# Substitutions in a nanobody designed against a ribbon-helix-helix protein

The target is a ribbon-helix-helix domain-containing protein from Hyphomicrobiales: MTGAPEGLRKRSVMIAGHRTSVSLEGPFWEALQQLAAARGLSVQALIGRIDAGRAEQNLSSAIRVFVLREVQAAQTAEPLSRVGEGQG

The starting binder is a nanobody (VHH): QVQLVETGGGLVQPGGSLRLSCTASGFTFILYAMHWVRQAPGKGLEWLSGIRAFSNKTFYADSVKGRFTISRDNAKNTLYLQMNSLQPDDTAVYFCAKPKKLFGSGREYYWGQGTQVTVSS

A model of the two together, with the target as the first chain:
């Protein structure tokens, strides 16, 4: 079923040679895919990096927090007048 | 392909109100900060307002603060601009703007076709 792209979906990924499961809503998964591509990583490699740094946090939650922070940091909602001329 | 379609412009008298809509397609709307800009006759683009991805945090140019309200409906892929207390110098073509890249340093934007707002007695 693909009719609920915003819904929570369980996905199997390989982390450091282990198969594990993450449950993510469609928008978070899509953002994670684009973030990985922007960094030249596979999605599994990026998840592995997030997993290594999360300590005791639930992996799916760590991914959501990571995606939220990265998207908001990468995109300004502030004046455009000088934004296109500088480094981000 | 990315499409942004602005609607809701028209002719209003000074003091009047309009609500502009920008319907987005061809990208995952919730991931992007979105903006409203305008261009008055013979002038450059003026940034008016922005709204963050994933949230309702909003920002306004001083010229419209208190009169204009940006909002978004992520379920409908639609950006809104409520404009109150319109004055003749608000006359312009209004555009919504989407960053071209989700992540990157270039501040390039896609623009819609625009919608004309004319404030005149």
């Amino acid at each position: 079923m693909t009719g609920a792209p915003e819904g929570l979906r369980k996905r199997s990924v390989m982390i450091a040679g282990h198969r594990t499961s993450v449950s993510l809503e469609g928008p978070f998964w899509e953002a994670l895919q684009q973030l990985a591509a922007a960094r030249g990583l596979s999605v599994q490699a990026l998840i592995g990096r997030i997993d290594a740094g999360r300590a005791e946090q639930n992996l799916s939650s760590a991914i959501r927090v990571f995606v939220l922070r990265e998207v908001q940091a990468a995109q300004t909602a502030e004046p455009l007048s000088r934004v296109g001329e500088g480094q981000g | 392909q990315v499409q942004l379609v602005e609607t809701g412009g028209g002719l209003v008298q000074p003091g009047g109100s309009l609500r502009l809509s920008c319907t987005a397609s061809g990208f995952t709307f919730i991931l992007y900060a979105m903006h409203w800009v305008r261009q008055a006759p013979g002038k450059g683009l003026e940034w008016l307002s922005g709204i963050r991805a994933f949230s309702n945090k909003t920002f306004y140019a001083d010229s419209v603060k208190g009169r204009f309200t940006i909002s978004r409906d992520n379920a409908k892929n639609t950006l809104y601009l409520q404009m109150n207390s319109l004055q003749p110098d608000d006359t312009a073509v209004y555009f919504c703007a989407k960053p071209k890249k989700l992540f990157g340093s270039g501040r390039e934007y896609y623009w819609g076709q625009g919608t004309q707002v004319t404030v005149s007695s």

The target site combines helical residues (P27, F28, E30, A31, Q34, L35, A38, V67, L68, E70, V71, Q72 and A74) with a loop from Q75 to L80. Numbering is sequential along each chain and follows no antibody scheme.

All structures and binding effects here are predictions, and none has been measured. Each step modifies the running best, initially the starting nanobody, which has no reliable placement on the target.

## Step 1: Y32H and F103Q

Problem: What happens when Y32H in CDR1 and F103Q in CDR3 replace large aromatic side chains with more polar ones?

Solution: The pair ranks lower and is dropped. Neither version docks convincingly, so contacts cannot explain the difference.

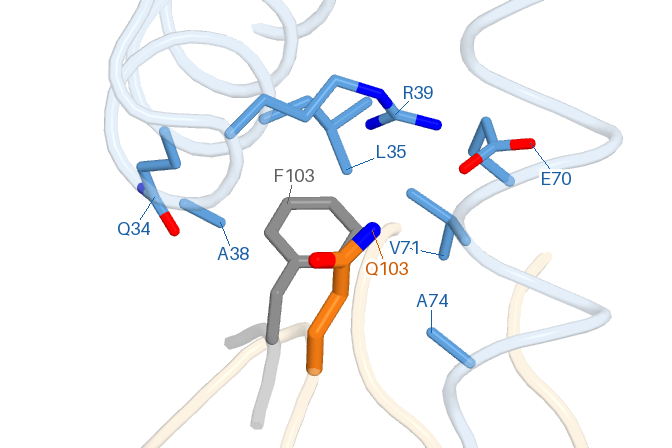
F103Q near target Q34, L35, V71 and A74, with the old side chain gray, the new one orange and target residues blue. Dashes in these pictures mark polar contacts in a single prediction; the text goes by what most predictions agree on, which may be fewer bonds.

## Step 2: R107E

Problem: Does reversing a CDR3 charge with R107E matter?

Solution: The predicted effect is neutral. The glutamate finds no lasting partner on the target, which may be why, and the binder keeps R107.

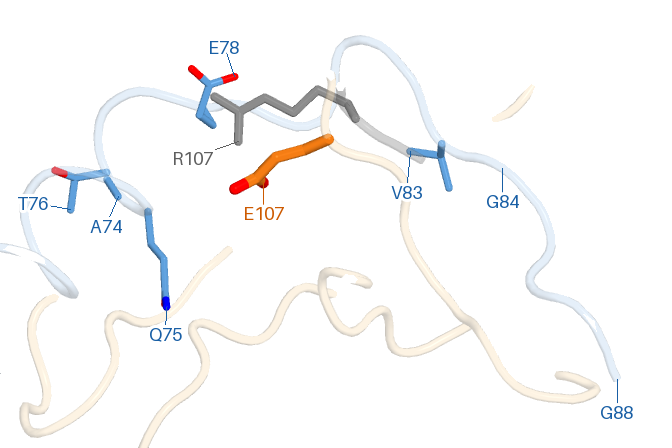
R107E with target Q75, T76 and E78.

## Step 3: L31Y and F59L

Problem: How does the binder fare when L31Y adds a ring to CDR1 and F59L removes one from CDR2?

Solution: It underperforms in silico, and both substitutions are discarded. Its position remains uncertain, leaving no contacts to explain the decline.

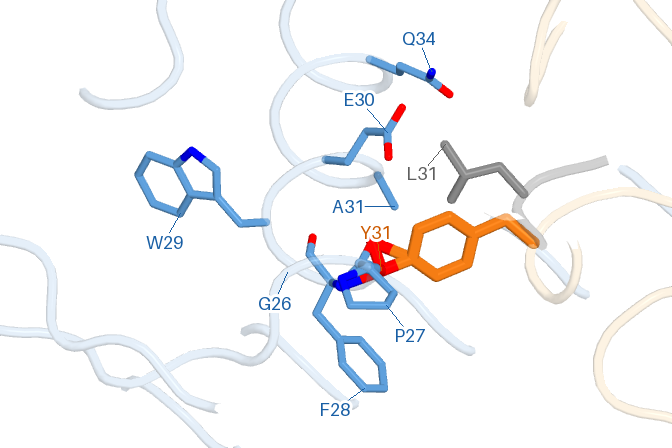
L31Y beside target P27, F28 and A31.

## Step 4: Y109I

Problem: What comes of Y109I, which puts a branched aliphatic side chain in CDR3?

Solution: The rank is about unchanged. The isoleucine rests against target L80, and its backbone hydrogen-bonds to that of target G86. These contacts bring no evident advantage, so the starting design stays.

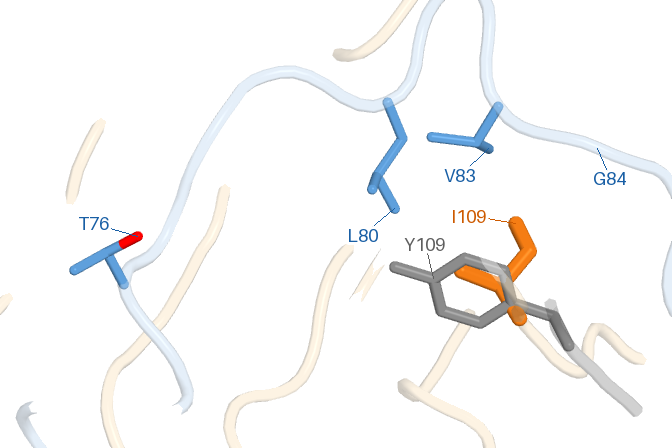
Y109I near target T76, L80 and V83.

## Step 5: A53F

Problem: How does extra bulk in CDR2, through A53F, affect the design?

Solution: It performs about equally in silico and is not adopted. Even with more hydrophobic surface, the binder has no well-defined placement.

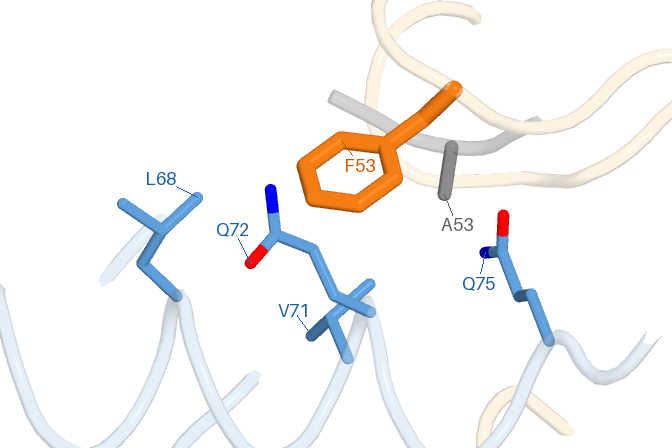
A53F with target L68, V71, Q72 and Q75.

## Step 6: P99D

Problem: What if P99D exchanges a rigid CDR3 proline for an acidic residue?

Solution: The predicted effect is negative, and proline stays. Added charge or flexibility could be responsible, but there is no dependable pose to judge from.

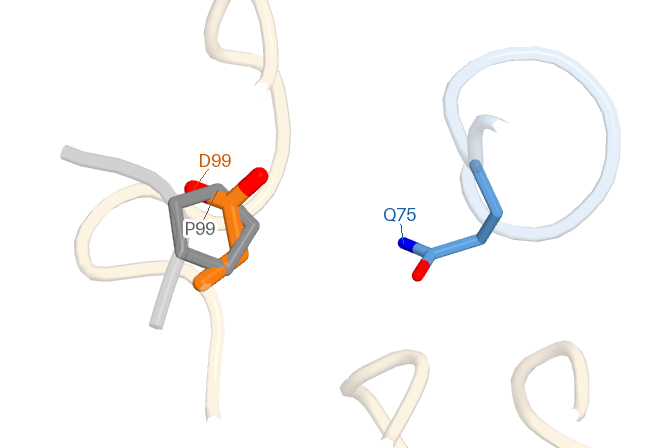
P99D beside target Q75.

## Step 7: L31W and Y109R

Problem: What follows from combining L31W in CDR1 with Y109R in CDR3?

Solution: The design ranks higher and becomes the running best. The previously unplaced binder now has a defined pose. Its W31 lies against target P27, F28, A31, V67 and V71 and hydrogen-bonds to the P27 backbone, while its own backbone bonds to target Q75. Binder R109 touches target L80.

A broad indole ring with an NH donor seems well suited to this hydrophobic patch, though this step does not separate the two substitutions.

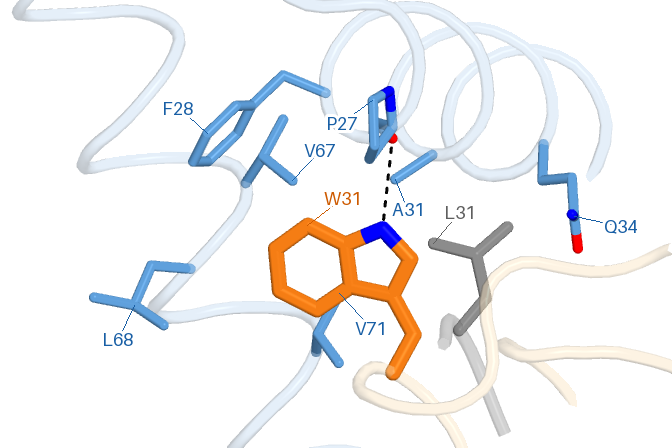
L31W among target P27, F28, A31, V67 and V71.

## Step 8: F54L

Problem: How does F54L, a smaller hydrophobic side chain in CDR2, compare?

Solution: It outperforms the running best in silico and is carried forward. Leucine meets target L68, V71 and Q72 just as phenylalanine does, while binder L102 loses a backbone hydrogen bond to target Q34. Leucine may fit the helix more comfortably, but the contacts alone do not explain the gain.

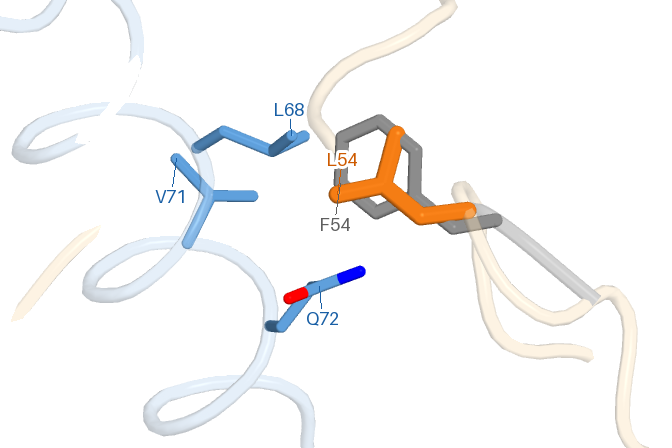
F54L against target L68, V71 and Q72.

## Step 9: W31I and L102I

Problem: What do isoleucines do at W31I in CDR1 and L102I in CDR3?

Solution: The variant ranks far lower and is rejected. In the running best, binder W31 covers the hydrophobic patch and L102 touches target A31 and Q34; now the whole placement is uncertain. Losing the indole is a plausible cause, although branching near the backbone at binder position 102 could also contribute.

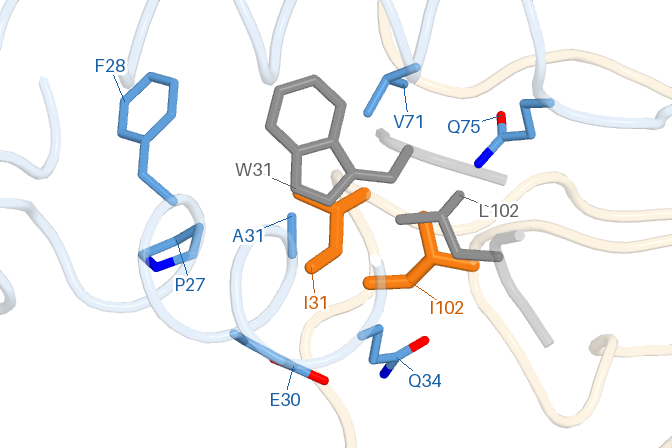
W31I and L102I with target P27, F28, A31, Q34 and V71.

## Step 10: R52E

Problem: What does the charge reversal R52E do in CDR2?

Solution: Its predicted effect is positive, and it joins the running best. Arginine leans on target Q75, whereas glutamate lies along target T76 and A77. Target Q75 gains contact with binder L102 and a hydrogen bond to the K101 backbone, losing its bond to the W31 backbone. Binder Y32 also loses its hydrogen bond to target Q34.

No salt bridge appears, so the shorter side chain may matter more than its charge.

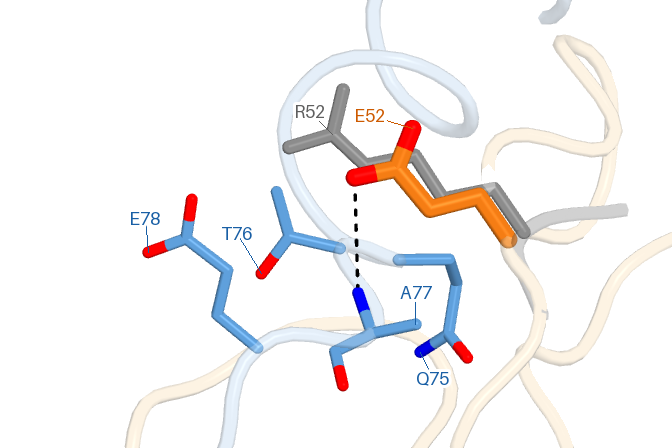
R52E beside target Q75, T76, A77 and E78.

## Step 11: W31L and K57Y

Problem: What happens when W31L restores the original CDR1 leucine and K57Y adds a ring to CDR2?

Solution: The design underperforms heavily in silico and is set aside. It no longer settles reliably on the target. Binder K57 has no persistent contact to lose, whereas leucine cannot reproduce the breadth of W31 or its hydrogen bond to target P27. This suggests that W31L is the costly change, without isolating it.

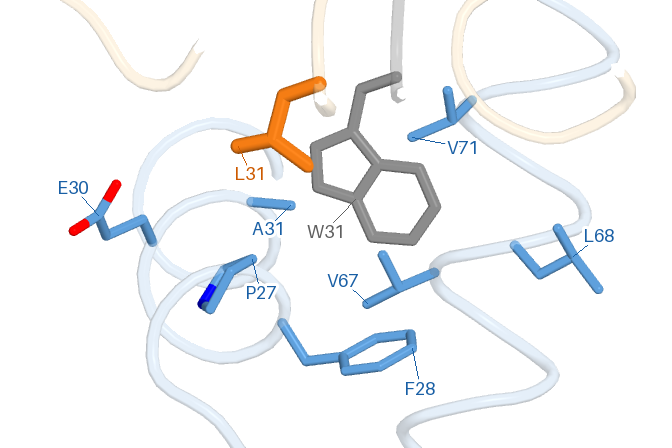
W31L near target P27, F28, A31, V67 and V71.

## Step 12: Y32R and R109F

Problem: How do Y32R in CDR1 and R109F in CDR3 fare together?

Solution: They rank lower, and neither is kept. Binder Y32 only grazes target Q34 and Q75, while arginine hydrogen-bonds to Q75. At binder position 109, faint contact with target E85 and G86 gives way to packing against L80 and V83. However, binder L102 loses target V71, which may outweigh these additions.

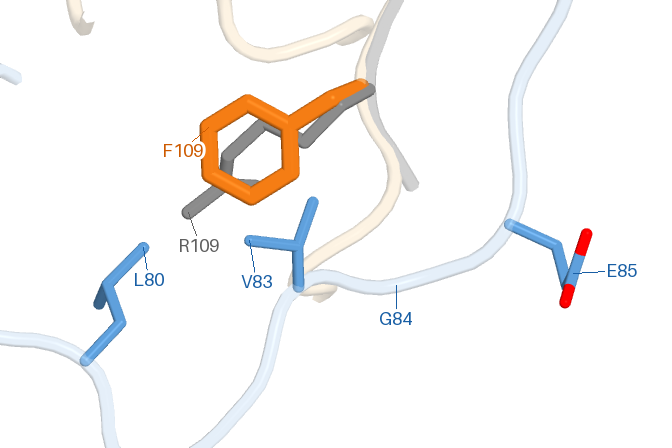
R109F with target L80, V83, G84 and E85.

## Step 13: P99R

Problem: What results from P99R, which places a long, basic side chain in CDR3?

Solution: The variant ranks higher and takes over as the running best. Proline only brushes target Q75, while arginine hydrogen-bonds to the backbone of target A74. Its reach and donor groups probably suit that carbonyl; the aspartate tried earlier, in a different background, offers neither.

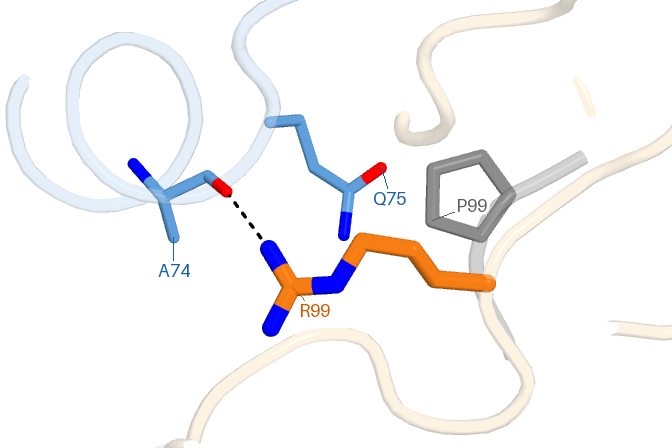
P99R beside target A74 and Q75.

## Step 14: I51F

Problem: How does CDR2 respond to the larger side chain of I51F?

Solution: The predicted effect is negative, so isoleucine remains. Its marginal contact with target A77 disappears, and phenylalanine makes no stable replacement. That small loss explains little; the ring might instead disturb the nanobody's own packing.

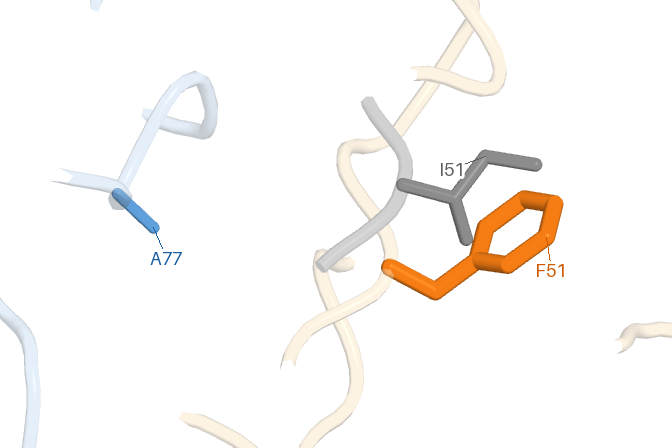
I51F near target A77.

## Step 15: A33T

Problem: What is the effect of A33T, a modest enlargement in CDR1?

Solution: It ranks far lower and is discarded. Alanine nestles against target Q75 and A77, with its backbone hydrogen-bonded to Q75. Threonine merely skims target Q75 and E78. The binder shifts, its H35 losing target A77 and its E52 losing T76 and A77. There appears to be too little room for a branched side chain.

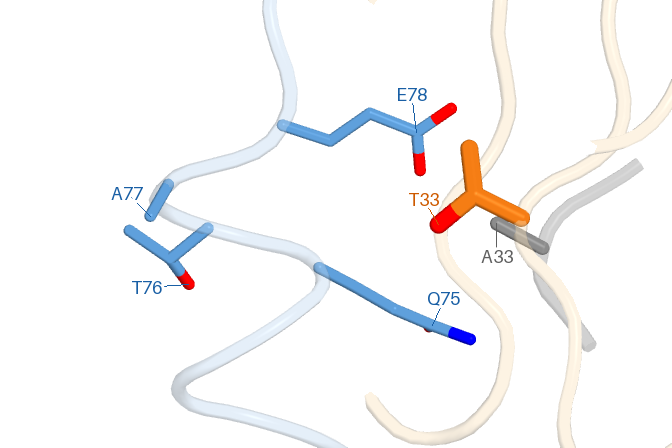
A33T with target Q75, T76, A77 and E78.

## Step 16: Y32G and F103M

Problem: What if Y32G removes a CDR1 side chain while F103M makes a CDR3 side chain more flexible?

Solution: The predicted effect is strongly negative, and the running best stands. The variant loses its defined pose. Binder F103 normally spans target A31, Q34, L35, E70, V71 and A74, and methionine may substitute poorly for its flat ring. Binder Y32 makes little contact, but glycine could loosen CDR1, so either substitution may be responsible.

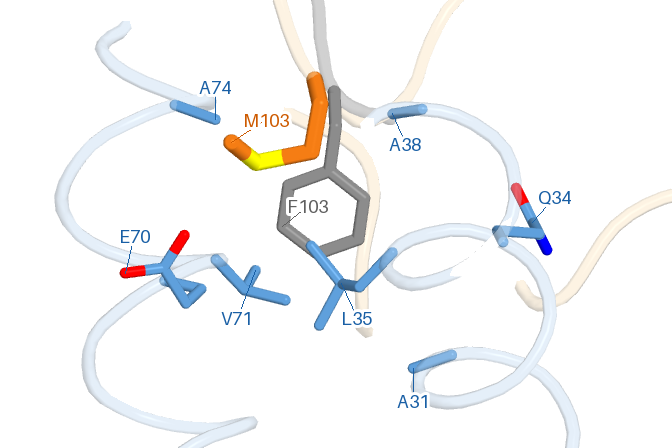
F103M among target A31, Q34, L35, E70, V71 and A74.

## Step 17: E52R

Problem: With R99 now in the binder, how does the CDR2 reversion E52R perform?

Solution: It underperforms in silico, and glutamate is retained. Arginine trades target T76 and A77 for Q75, and the pose moves. Binder A53 gains a backbone hydrogen bond to target Q75, but binder A33, R99 and L102 lose their links to target A74, A77 and V71. Glutamate again seems the better fit beside this loop.

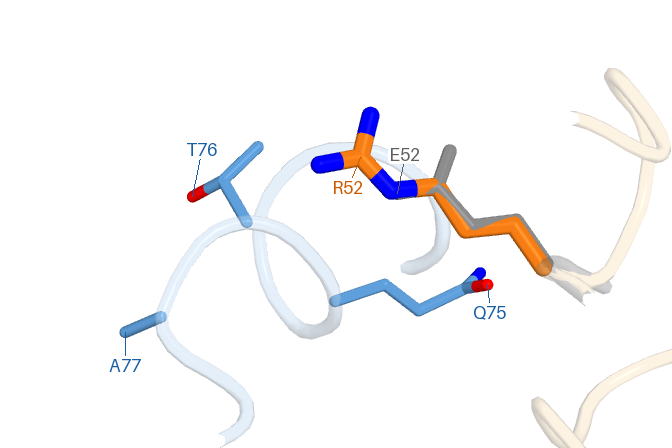
E52R beside target Q75, T76 and A77.

## Step 18: A33N

Problem: What does an amide side chain do in CDR1, at A33N?

Solution: The design ranks lower, so alanine stays. Asparagine still touches target Q75 and hydrogen-bonds to its backbone and to E78. As the binder shifts, its R109 forms a salt bridge with target E78 and its Y110 meets G88.

Yet binder position 33 loses target A77, E52 loses target T76 and A77, and L102 loses target Q34. The new polar bonds apparently cannot make up for the close fit that alanine allows.

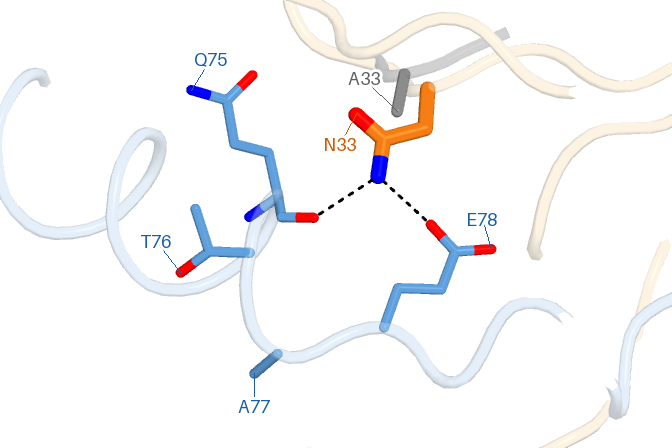
A33N with target Q75, T76, A77 and E78.

## Step 19: K101H

Problem: Does exchanging a CDR3 lysine for histidine, K101H, make a difference?

Solution: The two rank about level, and lysine is kept. Both hydrogen-bond to target Q75 through their backbone, which probably explains why the exchange matters so little.

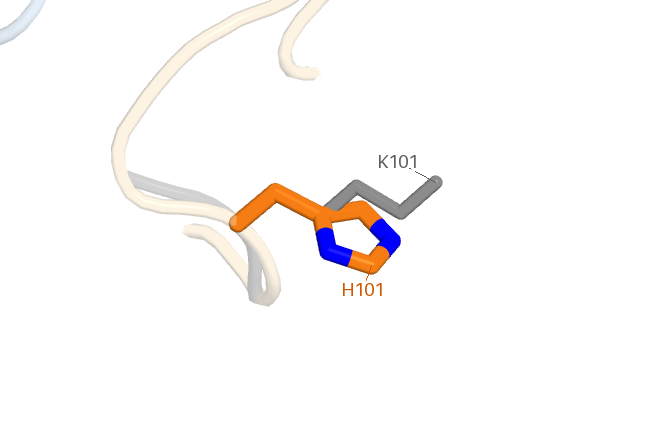
K101H, with no target residue near enough to be drawn.

## The final design and what the target wants

The overall best comes from step 13, carries L31W, R52E, F54L, P99R and Y109R, and ranks far higher than the start. Its interface is predicted with moderate confidence.

Final sequence: QVQLVETGGGLVQPGGSLRLSCTASGFTFIWYAMHWVRQAPGKGLEWLSGIEALSNKTFYADSVKGRFTISRDNAKNTLYLQMNSLQPDDTAVYFCAKRKKLFGSGRERYWGQGTQVTVSS

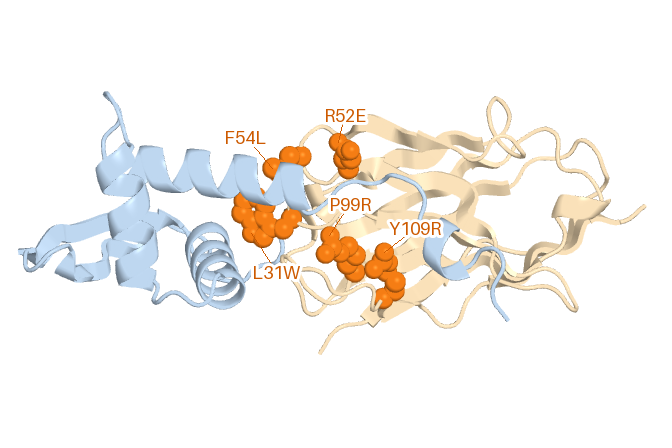
The final complex, with the target pale blue, the binder pale orange and side chains that differ from the start as orange spheres.

The predictions favor hydrophobic coverage of the target's helices. Binder W31 covers the patch around target F28 and bonds to the P27 backbone, F103 bridges the helices with L102 alongside, and L54 meets target L68, V71 and Q72. Leucine is favored over phenylalanine at binder position 54, while support for W31, L102 and F103 comes from paired substitutions only.

Along the target loop, the predictions favor a small alanine at binder position 33, glutamate over arginine at 52, and a long hydrogen-bond donor, arginine, at 99. Position 101 bonds through its backbone and accepts lysine or histidine. Binder T28, H35, W47, F59 and R109 complete the interface, though their individual contributions are untested.

The changes to avoid, by these predictions, are enlarging binder A33, placing phenylalanine at 51, and combinations that remove the rings at 31 or 103. Added hydrogen bonds or salt bridges are not favored when they displace the binder's close packing against target T76 and A77.